A lone tryptophan sits in a loop on the target, a Cro/Cl family transcriptional regulator, at a site where helices and loops offer both nonpolar and charged side chains. The binder facing it is an antibody Fv.

Target: MKNRLKVLRAERDWTQAQLAEALQVSRQTVNAIEKGKFDPSLPLAFRAARLFGLPIEQIFSDDRADVGDDVDL

Starting design: VH: QVQLQESGPGLVKPSQTLSLTCSFSGFSLDTIDHGVGWIRQPSGKGLEWLAHIALPGLKTYNPSLKSRLTISKDTSKNQVSLKITSVTAADTAVYFCAHLNTEELSLDYWGQGTLVTVSS VL: DIQMTQSTSSLSASVGDRVTITCRASQSISGYLNWYQQKPGKAVKLLIYYASTLQSGVPSRFSGSGSGTDYTLTISSLQQEDFATYFCQQAWYHPSTFGQGTKLEIK

The two are predicted to dock like this:
């Protein structure tokens, strides 16, 4: 699963700790998701979408999705 | 019932800071279900989204204006403020606050708006 | 930023007419498009979200359709209270952006 969590957080000048508190997870969980080491649960992914005010598809995408945005870097 | 009302100075001189307040009722910013956004409409022009806040300390800005904008929530009140620094005539507009429904990604309730004129 | 174009800035119609207002995005917005009604001296009103879902309390004569880059708002039988300015908004990309508006005037 690809994600733009780090990019979207950095654009807003949010820290990992702030994001973790708002998502009700540990900072280590946020870091693991951002590094691609852990896929979020579906409920967690929807909470992120509500928090960023973006469609869930703009934050998380299937590895097989070709949307022209590449966040693997 | 969701209600929002803007208040502002009416008239601001160029180079000064414009300060706006949105007073709201019928929801809380203590959960991720709700946000408050600011939108403006210059005379004879369309709507421009400025910023929103969903939880205290978590703020999102229009990138084209980010360096001049500050949005904040009063933790003891149902109020959100917006500040715009170094104003010019281009900042003359009607300013709206609105409830962001974070599930629908829509601005489903709006205030009536407040006119701010930047006069040199 | 995503440009939202409402090609018609002003539209004249009569009570009872079927009216269609269009909105085009500069890139696909995947159905994340909202419609708003604005009347002078009144709060802006959400009509439709996610292209076609009618907001609670909005009369059923309003409908939305479209996909990709092209979206429409339709009023099936125009009423006196429907004379207003209508804006579209995309909610797919940051920052969210609005169309310039289409003013619906009495003929």
């Amino acid at each position: 699963m690809k994600n733009r969590l780090k990019v979207l957080r950095a654009e807003r000048d949010w820290t990992q700790a702030q994001l973790a508190e708002a998502l009700q997870v540990s900072r280590q969980t946020v870091n693991a998701i951002e590094k691609g080491k852990f896929d979020p649960s579906l409920p967690l992914a929807f909470r992120a979408a509500r928090l960023f005010g973006l469609p869930i598809e703009q934050i998380f995408s299937d590895d097989r999705a070709d949307v022209g945005d590449d966040v693997d870097l | 019932q969701v209600q929002l009302q803007e208040s502002g100075p009416g008239l601001v001189k160029p180079s000064q800071t414009l300060s706006l307040t949105c007073s709201f009722s019928g929801f809380s910013l203590d959960t991720i279900d709700h946000g408050v956004g600011w939108i403006r409409q210059p005379s004879g022009k369309g709507l421009e989204w400025l910023a929103h806040i969903a939880l205290p300390g978590l703020k999102t800005y229009n990138p084209s204006l980010k360096s001049r904008l500050t949005i904040s929530k009063d933790t003891s009140k149902n109020q959100v403020s917006l500040k715009i620094t170094s104003v010019t005539a281009a900042d003359t507009a009607v300013y709206f606050c609105a409830h962001l429904n974070t599930e629908e990604l829509s601005l489903d309730y709006w205030g009536q708006g407040t006119l701010v004129t930047v006069s040199s | 930023d995503i440009q939202m174009t409402q090609s018609t800035s002003s539209l004249s119609a009569s009570v009872g007419d079927r009216v269609t207002i269009t909105c085009r995005a500069s890139q696909s917005i995947s159905g994340y498009l909202n419609w708003y009604q604005q009347k002078p001296g009144k709060a802006v009103k959400l009509l439709i979200y996610y292209a076609s879902t009618l907001q609670s309390g909005v009369p059923s004569r309003f409908s939305g359709s479209g996909s990709g880059t092209d979206y429409t708002l339709t009023i099936s039988s125009l009423q006196q209270e429907d004379f207003a300015t209508y804006f579209c908004q995309q909610a797919w990309y940051h920052p969210s952006t609005f169309g310039q508006g289409t003013k619906l005037e009495i003929k």

All structures and binding changes reflect a computer model's assessment of each variant, not measurements. Numbering runs sequentially along each chain. Each variant is built on and compared with the current lead, initially the starting design.

## Heavy-chain T102W, light-chain W92N

Q: Does the variant with heavy-chain T102W and light-chain W92N at least match the current lead?

A: No, it is predicted to fall short. Heavy-chain Thr102 normally rests against target Arg50, while light-chain Trp92 covers target Pro55, Glu57 and Gln58. The edited antibody cannot be placed reliably on the target, and neither edit can be blamed alone.

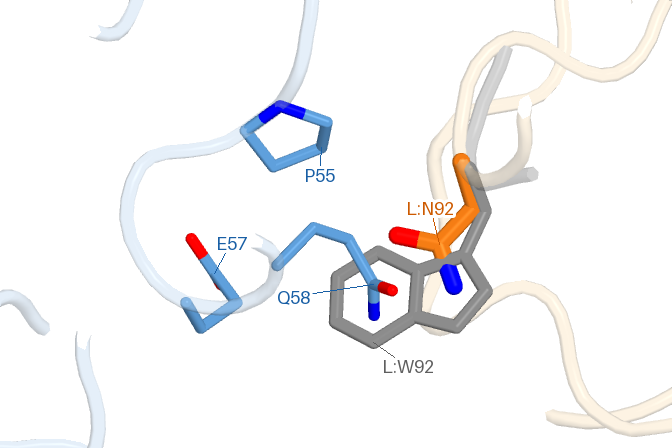
Light-chain W92N beside target Pro55, Glu57 and Gln58, with the old side chain gray, the new one orange and target residues blue. Throughout, dashed lines are the polar contacts of just the one model drawn; the text follows the consensus of the predictions, so the two can differ.

## Heavy-chain L58W and T60Y

Q: Do heavy-chain L58W and T60Y impair binding?

A: No, predicted binding is left about intact. In CDR-H2, Trp58 keeps leucine's contacts with target Trp14 and Leu51 and adds Gln18, Leu19 and Ala22. Heavy-chain Tyr60 still touches target Arg12 but loses threonine's hydrogen bond to it. Gains and losses may cancel, and the current lead stays.

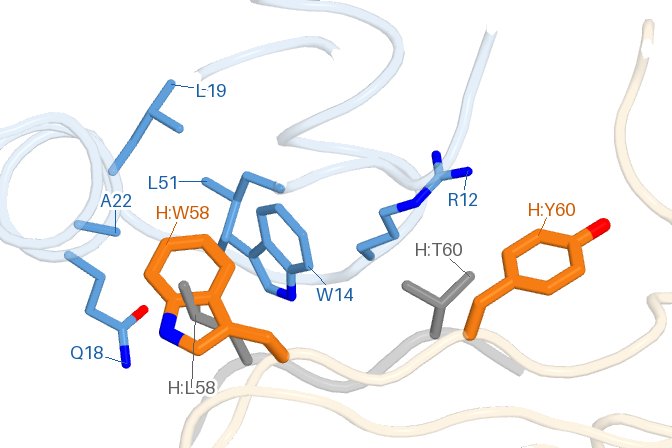
Heavy-chain L58W and T60Y with target Arg12, Trp14, Gln18, Leu19, Ala22 and Leu51.

## Heavy-chain L105K, light-chain Y93H

Q: With heavy-chain L105K and light-chain Y93H, is binding tighter, looser or the same?

A: Far looser, by prediction. Heavy-chain Leu105 in CDR-H3 lies along the target's Gly53, Leu54 and Pro55, whereas light-chain Tyr93 only grazes target Gln58. No dependable complex emerges after the edits. Placing a charge against that nonpolar loop is a plausible cause, though the lysine is not tested alone.

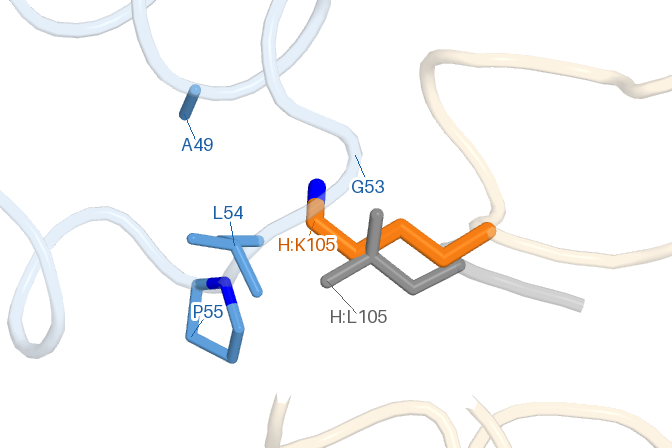
Heavy-chain L105K with target Ala49, Gly53, Leu54 and Pro55.

## Light-chain Y32K

Q: Which way does light-chain Y32K shift affinity?

A: Downward; predicted affinity drops sharply. Tyr32 in CDR-L1 leans on target Pro55 and hydrogen-bonds to Glu57. Lysine could in principle pair with that glutamate, yet the binding arrangement becomes uncertain. A flexible, charged chain seems a poor substitute for a ring bearing a hydroxyl.

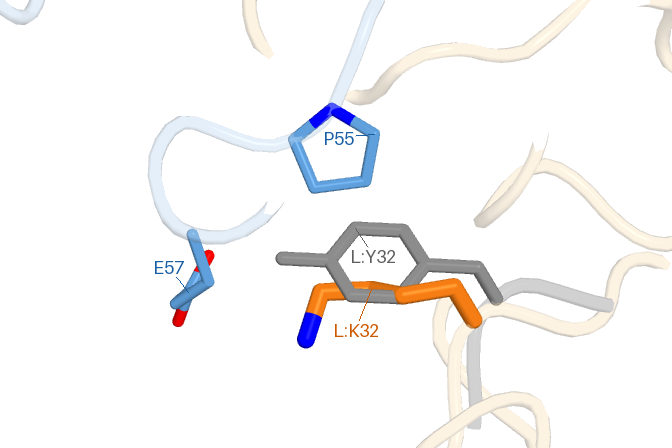
Light-chain Y32K with target Pro55 and Glu57.

## Heavy-chain L55Y

Q: If the current lead sets the bar, does heavy-chain L55Y clear it?

A: Yes, and its predicted binding surpasses it by far. This CDR-H2 leucine touches target Ala22; tyrosine reaches both Ala22 and Leu51, and heavy-chain Leu58 now meets Ala22 too. The broader ring may fit better against these two nonpolar helix residues. This variant becomes the current lead.

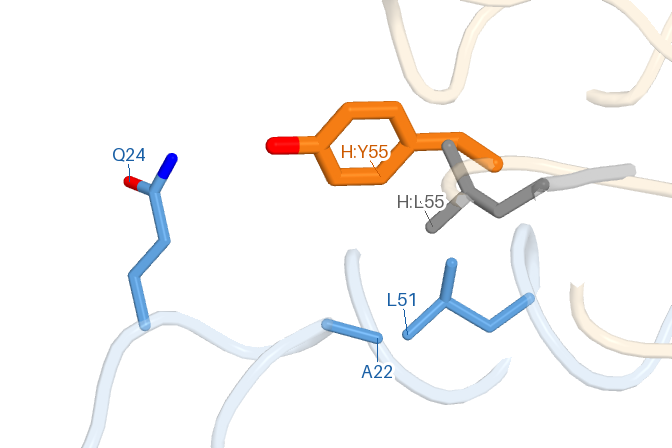
Heavy-chain L55Y with target Ala22, Gln24 and Leu51.

## Heavy-chain P56L

Q: Does heavy-chain P56L weaken binding?

A: No, it improves predicted binding. Proline in CDR-H2 contacts target Ala22, and leucine extends that contact to Glu21. Nearby, heavy-chain Tyr55 loses target Leu51, and heavy-chain Leu58 trades target Ala22 for Gln18. Longer reach or a freer backbone could explain the gain. P56L joins L55Y in the current lead.

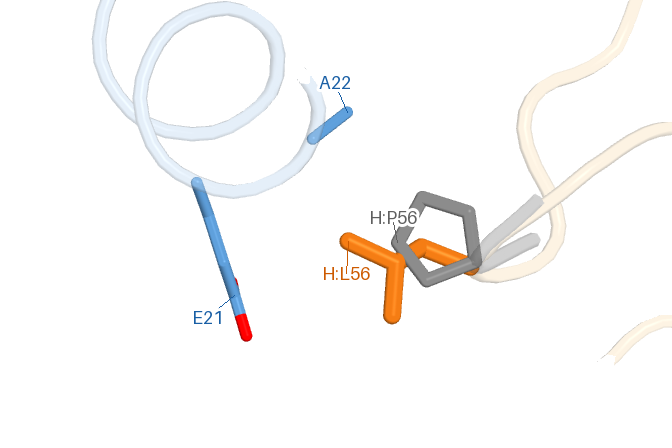
Heavy-chain P56L with target Glu21 and Ala22.

## Heavy-chain L56F

Q: What is the verdict on heavy-chain L56F: tighter, looser or the same?

A: Looser, in the model. Phenylalanine meets target Glu21 and Ala22 just as leucine does, but heavy-chain Leu58 loses target Gln18, and light-chain Tyr32 no longer packs against target Glu57. The rigid ring may nudge the antibody out of position, so leucine appears the better fit.

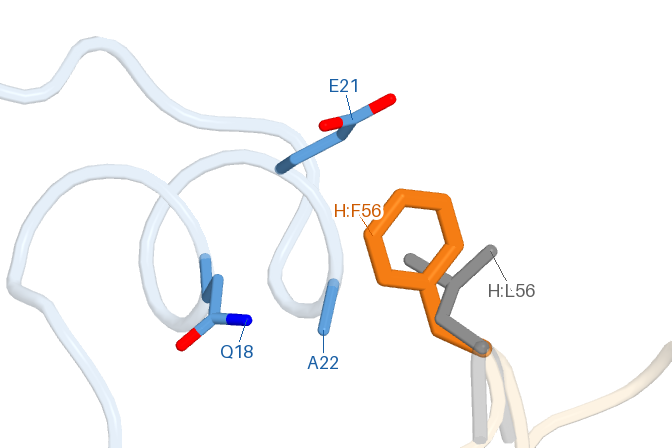
Heavy-chain L56F with target Gln18, Glu21 and Ala22.

## Heavy-chain E103A

Q: In which direction does heavy-chain E103A move affinity?

A: Neither; predicted affinity is about unchanged. Glu103 in CDR-H3 lies against target Arg50 and forms a salt bridge with it, while alanine scarcely reaches it. The bridge apparently adds little, perhaps because water serves both charges nearly as well. The current lead stays.

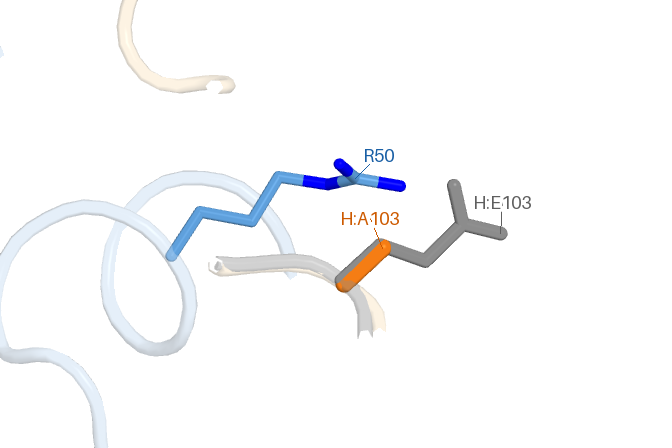
Heavy-chain E103A with target Arg50.

## Light-chain W92Y

Q: Is the light-chain W92Y variant at least as good as the current lead?

A: Yes, it roughly matches it in predicted binding, without replacing it. Tyrosine preserves this CDR-L3 position's packing against target Pro55, Glu57 and Gln58, along with the backbone hydrogen bond to Gln58. Either aromatic ring seems able to cover this patch.

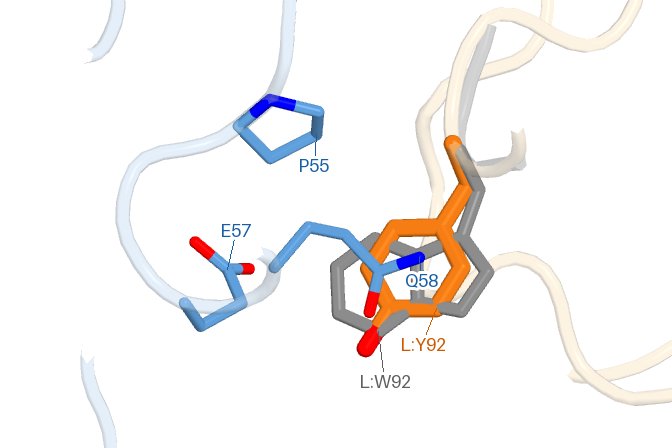
Light-chain W92Y with target Pro55, Glu57 and Gln58.

## Light-chain A91L

Q: Does light-chain A91L impair binding?

A: No, modelled binding holds steady. Alanine in CDR-L3 only brushes target Pro55, and leucine does no more. Extra nonpolar bulk presumably earns nothing when it finds no surface to cover. The edit is not carried forward.

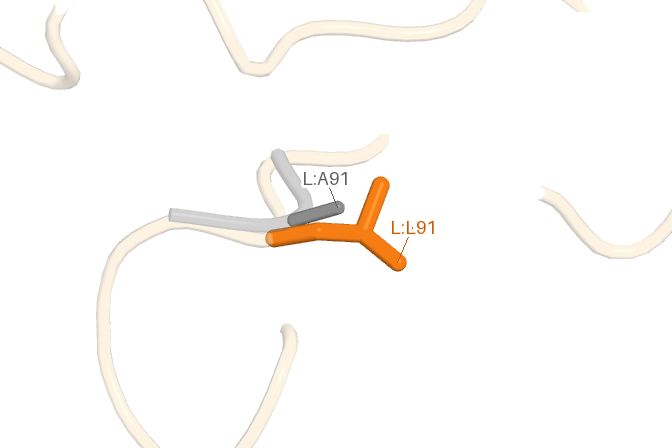
Light-chain A91L, with no target residue near enough to draw.

## Heavy-chain T102K

Q: Does heavy-chain T102K leave binding tighter, looser or the same?

A: Looser, as computed. Threonine in CDR-H3 rests on target Arg50. Lysine keeps that contact, reaches target Gly53 and hydrogen-bonds to the backbone of Arg50 and Leu51, while light-chain Tyr32 loses its packing against target Glu57. Confining a long, positive side chain near an arginine may cost more than the new bonds repay.

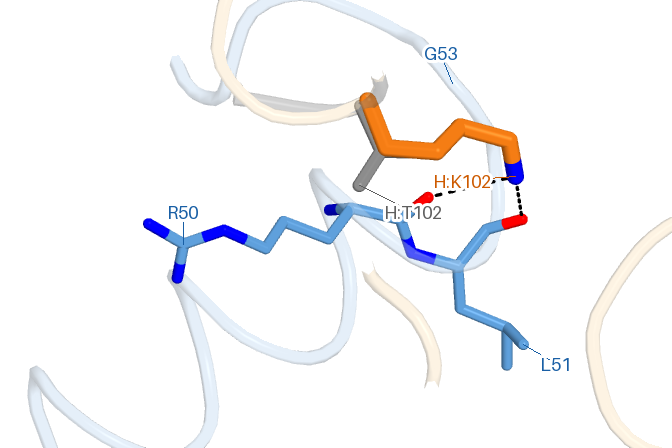
Heavy-chain T102K with target Arg50, Leu51 and Gly53.

## Heavy-chain A54T, light-chain A91S

Q: Which way do heavy-chain A54T and light-chain A91S push affinity?

A: Downward; affinity is expected to drop. Before and after, heavy-chain position 54 only skims target Leu51, as light-chain position 91 does target Pro55. Heavy-chain Thr60 even gains a hydrogen bond to target Arg12. The contacts do not explain this loss.

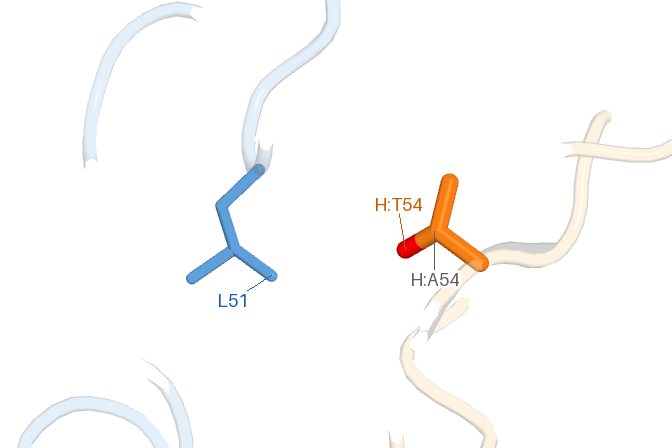
Heavy-chain A54T with target Leu51.

## Heavy-chain Y55S

Q: Does heavy-chain Y55S meet the standard of the current lead?

A: No, its predicted binding falls far short. Tyrosine sits against target Ala22, whereas serine gives that up and makes only glancing contact with target Leu51. Since both leucine and serine trail tyrosine here, the large ring probably matters more than simply having a hydroxyl.

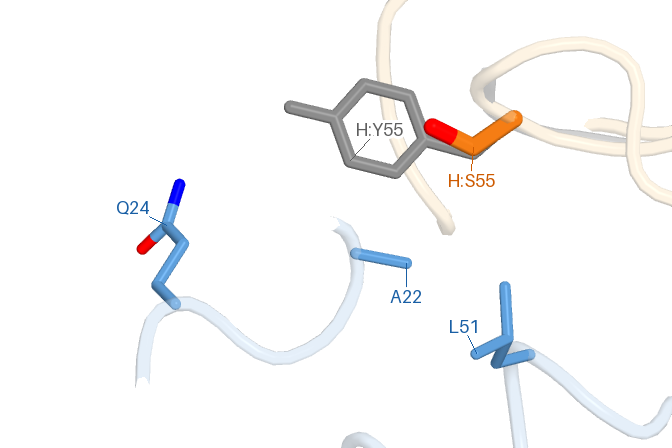
Heavy-chain Y55S with target Ala22, Gln24 and Leu51.

## Heavy-chain I32F

Q: Does heavy-chain I32F harm binding?

A: Yes, predicted binding is severely impaired. Both side chains at this CDR-H1 position contact target Arg47, Arg50 and Leu51. Elsewhere, packing disappears between heavy-chain Leu58 and target Gln18, and between light-chain Tyr32 and target Glu57. The ring may be too bulky to settle against this helix as isoleucine does.

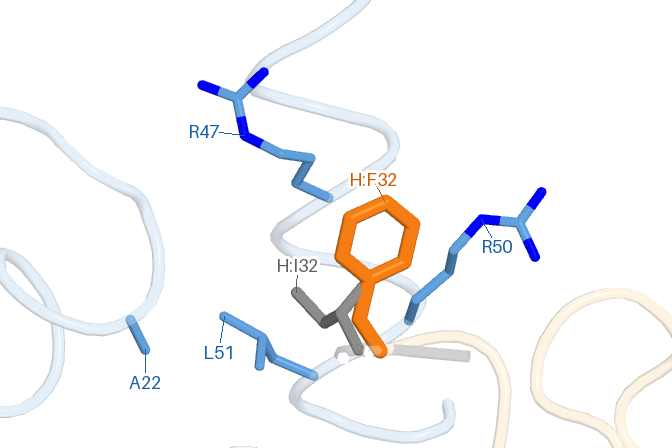
Heavy-chain I32F with target Ala22, Arg47, Arg50 and Leu51.

## Heavy-chain L58F

Q: Tighter, looser or the same with heavy-chain L58F?

A: Much looser, the model predicts. Phenylalanine retains target Trp14, Gln18 and Leu51 and adds Leu19 and Ala22, but heavy-chain Glu103 and light-chain Tyr32 lose packing against target Arg50 and Glu57, respectively. Size alone is an unconvincing explanation, because the larger tryptophan is tolerated alongside heavy-chain T60Y in the starting design. The surrounding residues may decide what fits.

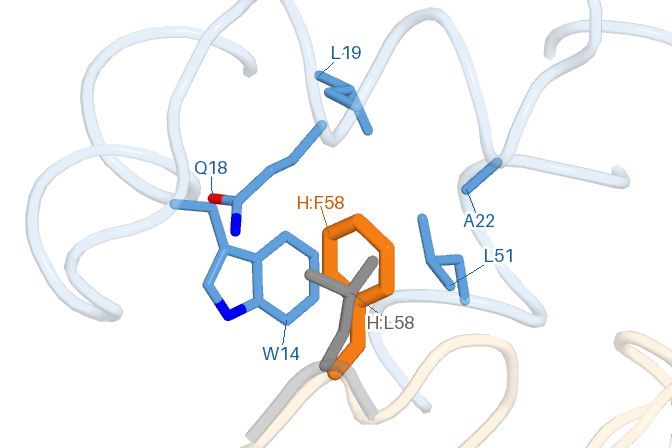
Heavy-chain L58F with target Trp14, Gln18, Leu19, Ala22 and Leu51.

## Heavy-chain I32D, light-chain Y32F

Q: Where does affinity go with heavy-chain I32D and light-chain Y32F?

A: Steeply downward, by prediction. Heavy-chain Asp32 forms a salt bridge with target Arg50 but abandons Arg47 and Leu51, and heavy-chain Asp33 loses its own bridge to that same Arg50. Light-chain Phe32 keeps target Pro55 but loses both packing and the hydrogen bond with Glu57. Either edit, or both, could be responsible.

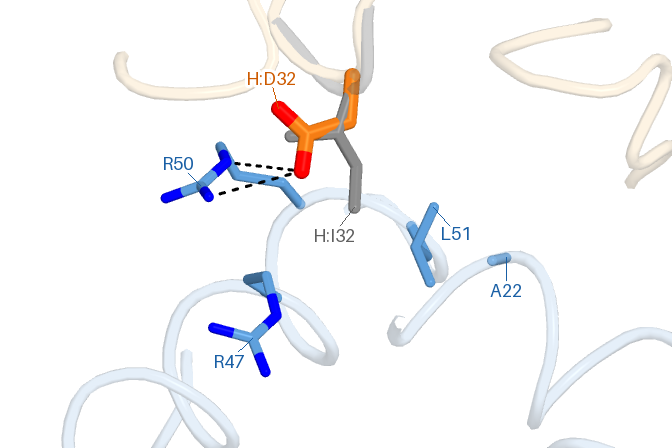
Heavy-chain I32D with target Ala22, Arg47, Arg50 and Leu51.

## Heavy-chain E103R, light-chain Y93N

Q: Does the variant with heavy-chain E103R and light-chain Y93N at least equal the current lead?

A: Yes, and it is predicted to surpass it. Light-chain Asn93 hydrogen-bonds to target Gln58, which tyrosine hardly reaches, and heavy-chain Thr60 regains its bond to target Arg12. Heavy-chain Arg103 still lies against target Arg50, though like charges now replace a salt bridge. The hydrogen bonds may outweigh any repulsion, but neither edit can be credited separately. Both enter the current lead.

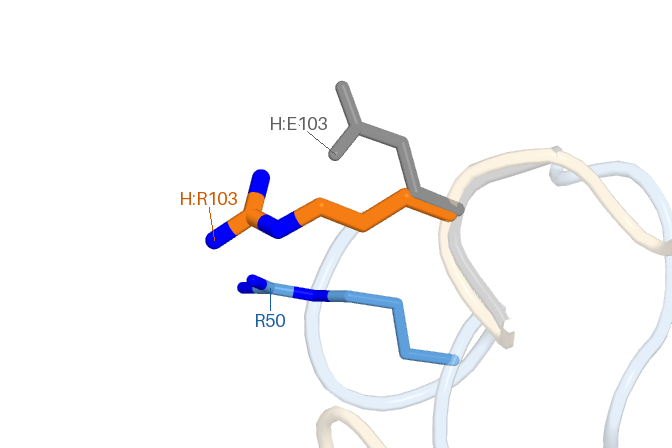
Heavy-chain E103R with target Arg50.

## Heavy-chain D33E, light-chain A91L

Q: Do heavy-chain D33E and light-chain A91L impair binding?

A: No, computed binding stays about the same. In the current lead, heavy-chain Asp33 has only marginal contact with target Arg50, as does light-chain Ala91 with target Pro55. The longer side chains change neither contact, and neither is kept.

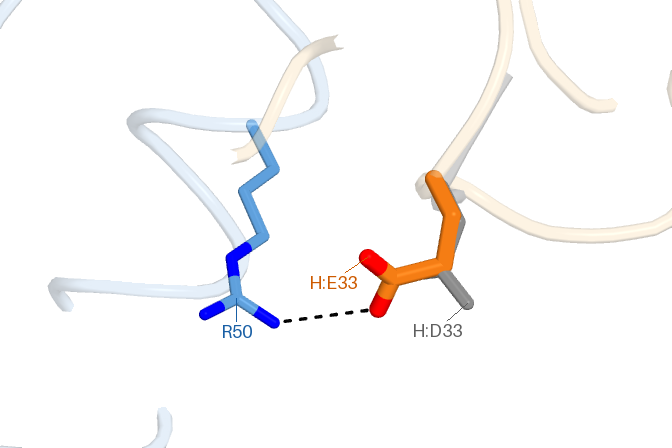
Heavy-chain D33E with target Arg50.

## What the target wants

The best design overall carries heavy-chain L55Y, P56L and E103R with light-chain Y93N, and its predicted binding is far better than the starting design's.

Final design: VH: QVQLQESGPGLVKPSQTLSLTCSFSGFSLDTIDHGVGWIRQPSGKGLEWLAHIAYLGLKTYNPSLKSRLTISKDTSKNQVSLKITSVTAADTAVYFCAHLNTRELSLDYWGQGTLVTVSS VL: DIQMTQSTSSLSASVGDRVTITCRASQSISGYLNWYQQKPGKAVKLLIYYASTLQSGVPSRFSGSGSGTDYTLTISSLQQEDFATYFCQQAWNHPSTFGQGTKLEIK

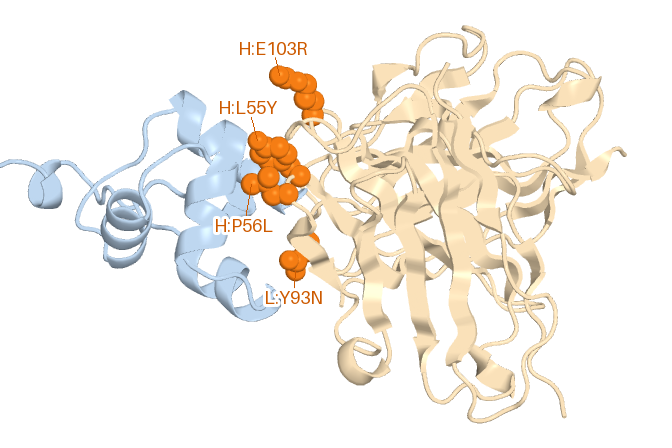
The whole final complex, with the target pale blue, the binder pale orange and side chains that differ from the start as orange spheres.

Against the target helix bearing Gln18, Glu21 and Ala22, the predictions favor tyrosine at heavy-chain 55 and leucines at 56 and 58, the last also touching target Trp14 and Leu51. Polar contacts border this patch: the heavy-chain Lys59 backbone bonds to target Trp14, heavy-chain Thr60 to target Arg12, and heavy-chain Lys66 to target Glu11 and Asp13.

Around target Arg50, they favor the compact, branched heavy-chain Ile32 and Thr102, while heavy-chain 103 need not be acidic. Around target Pro55, Glu57 and Gln58, they favor nonpolar heavy-chain Leu105, light-chain Tyr32 and tryptophan or tyrosine at light-chain 92. Light-chain Asn93 is favored in combination with heavy-chain Arg103.

The predictions argue against phenylalanine at heavy-chain 32, 56 or 58, serine at heavy-chain 55, and lysine at heavy-chain 102 or light-chain 32. On this surface, a side chain's fit appears to matter more than added contacts or an opposite charge.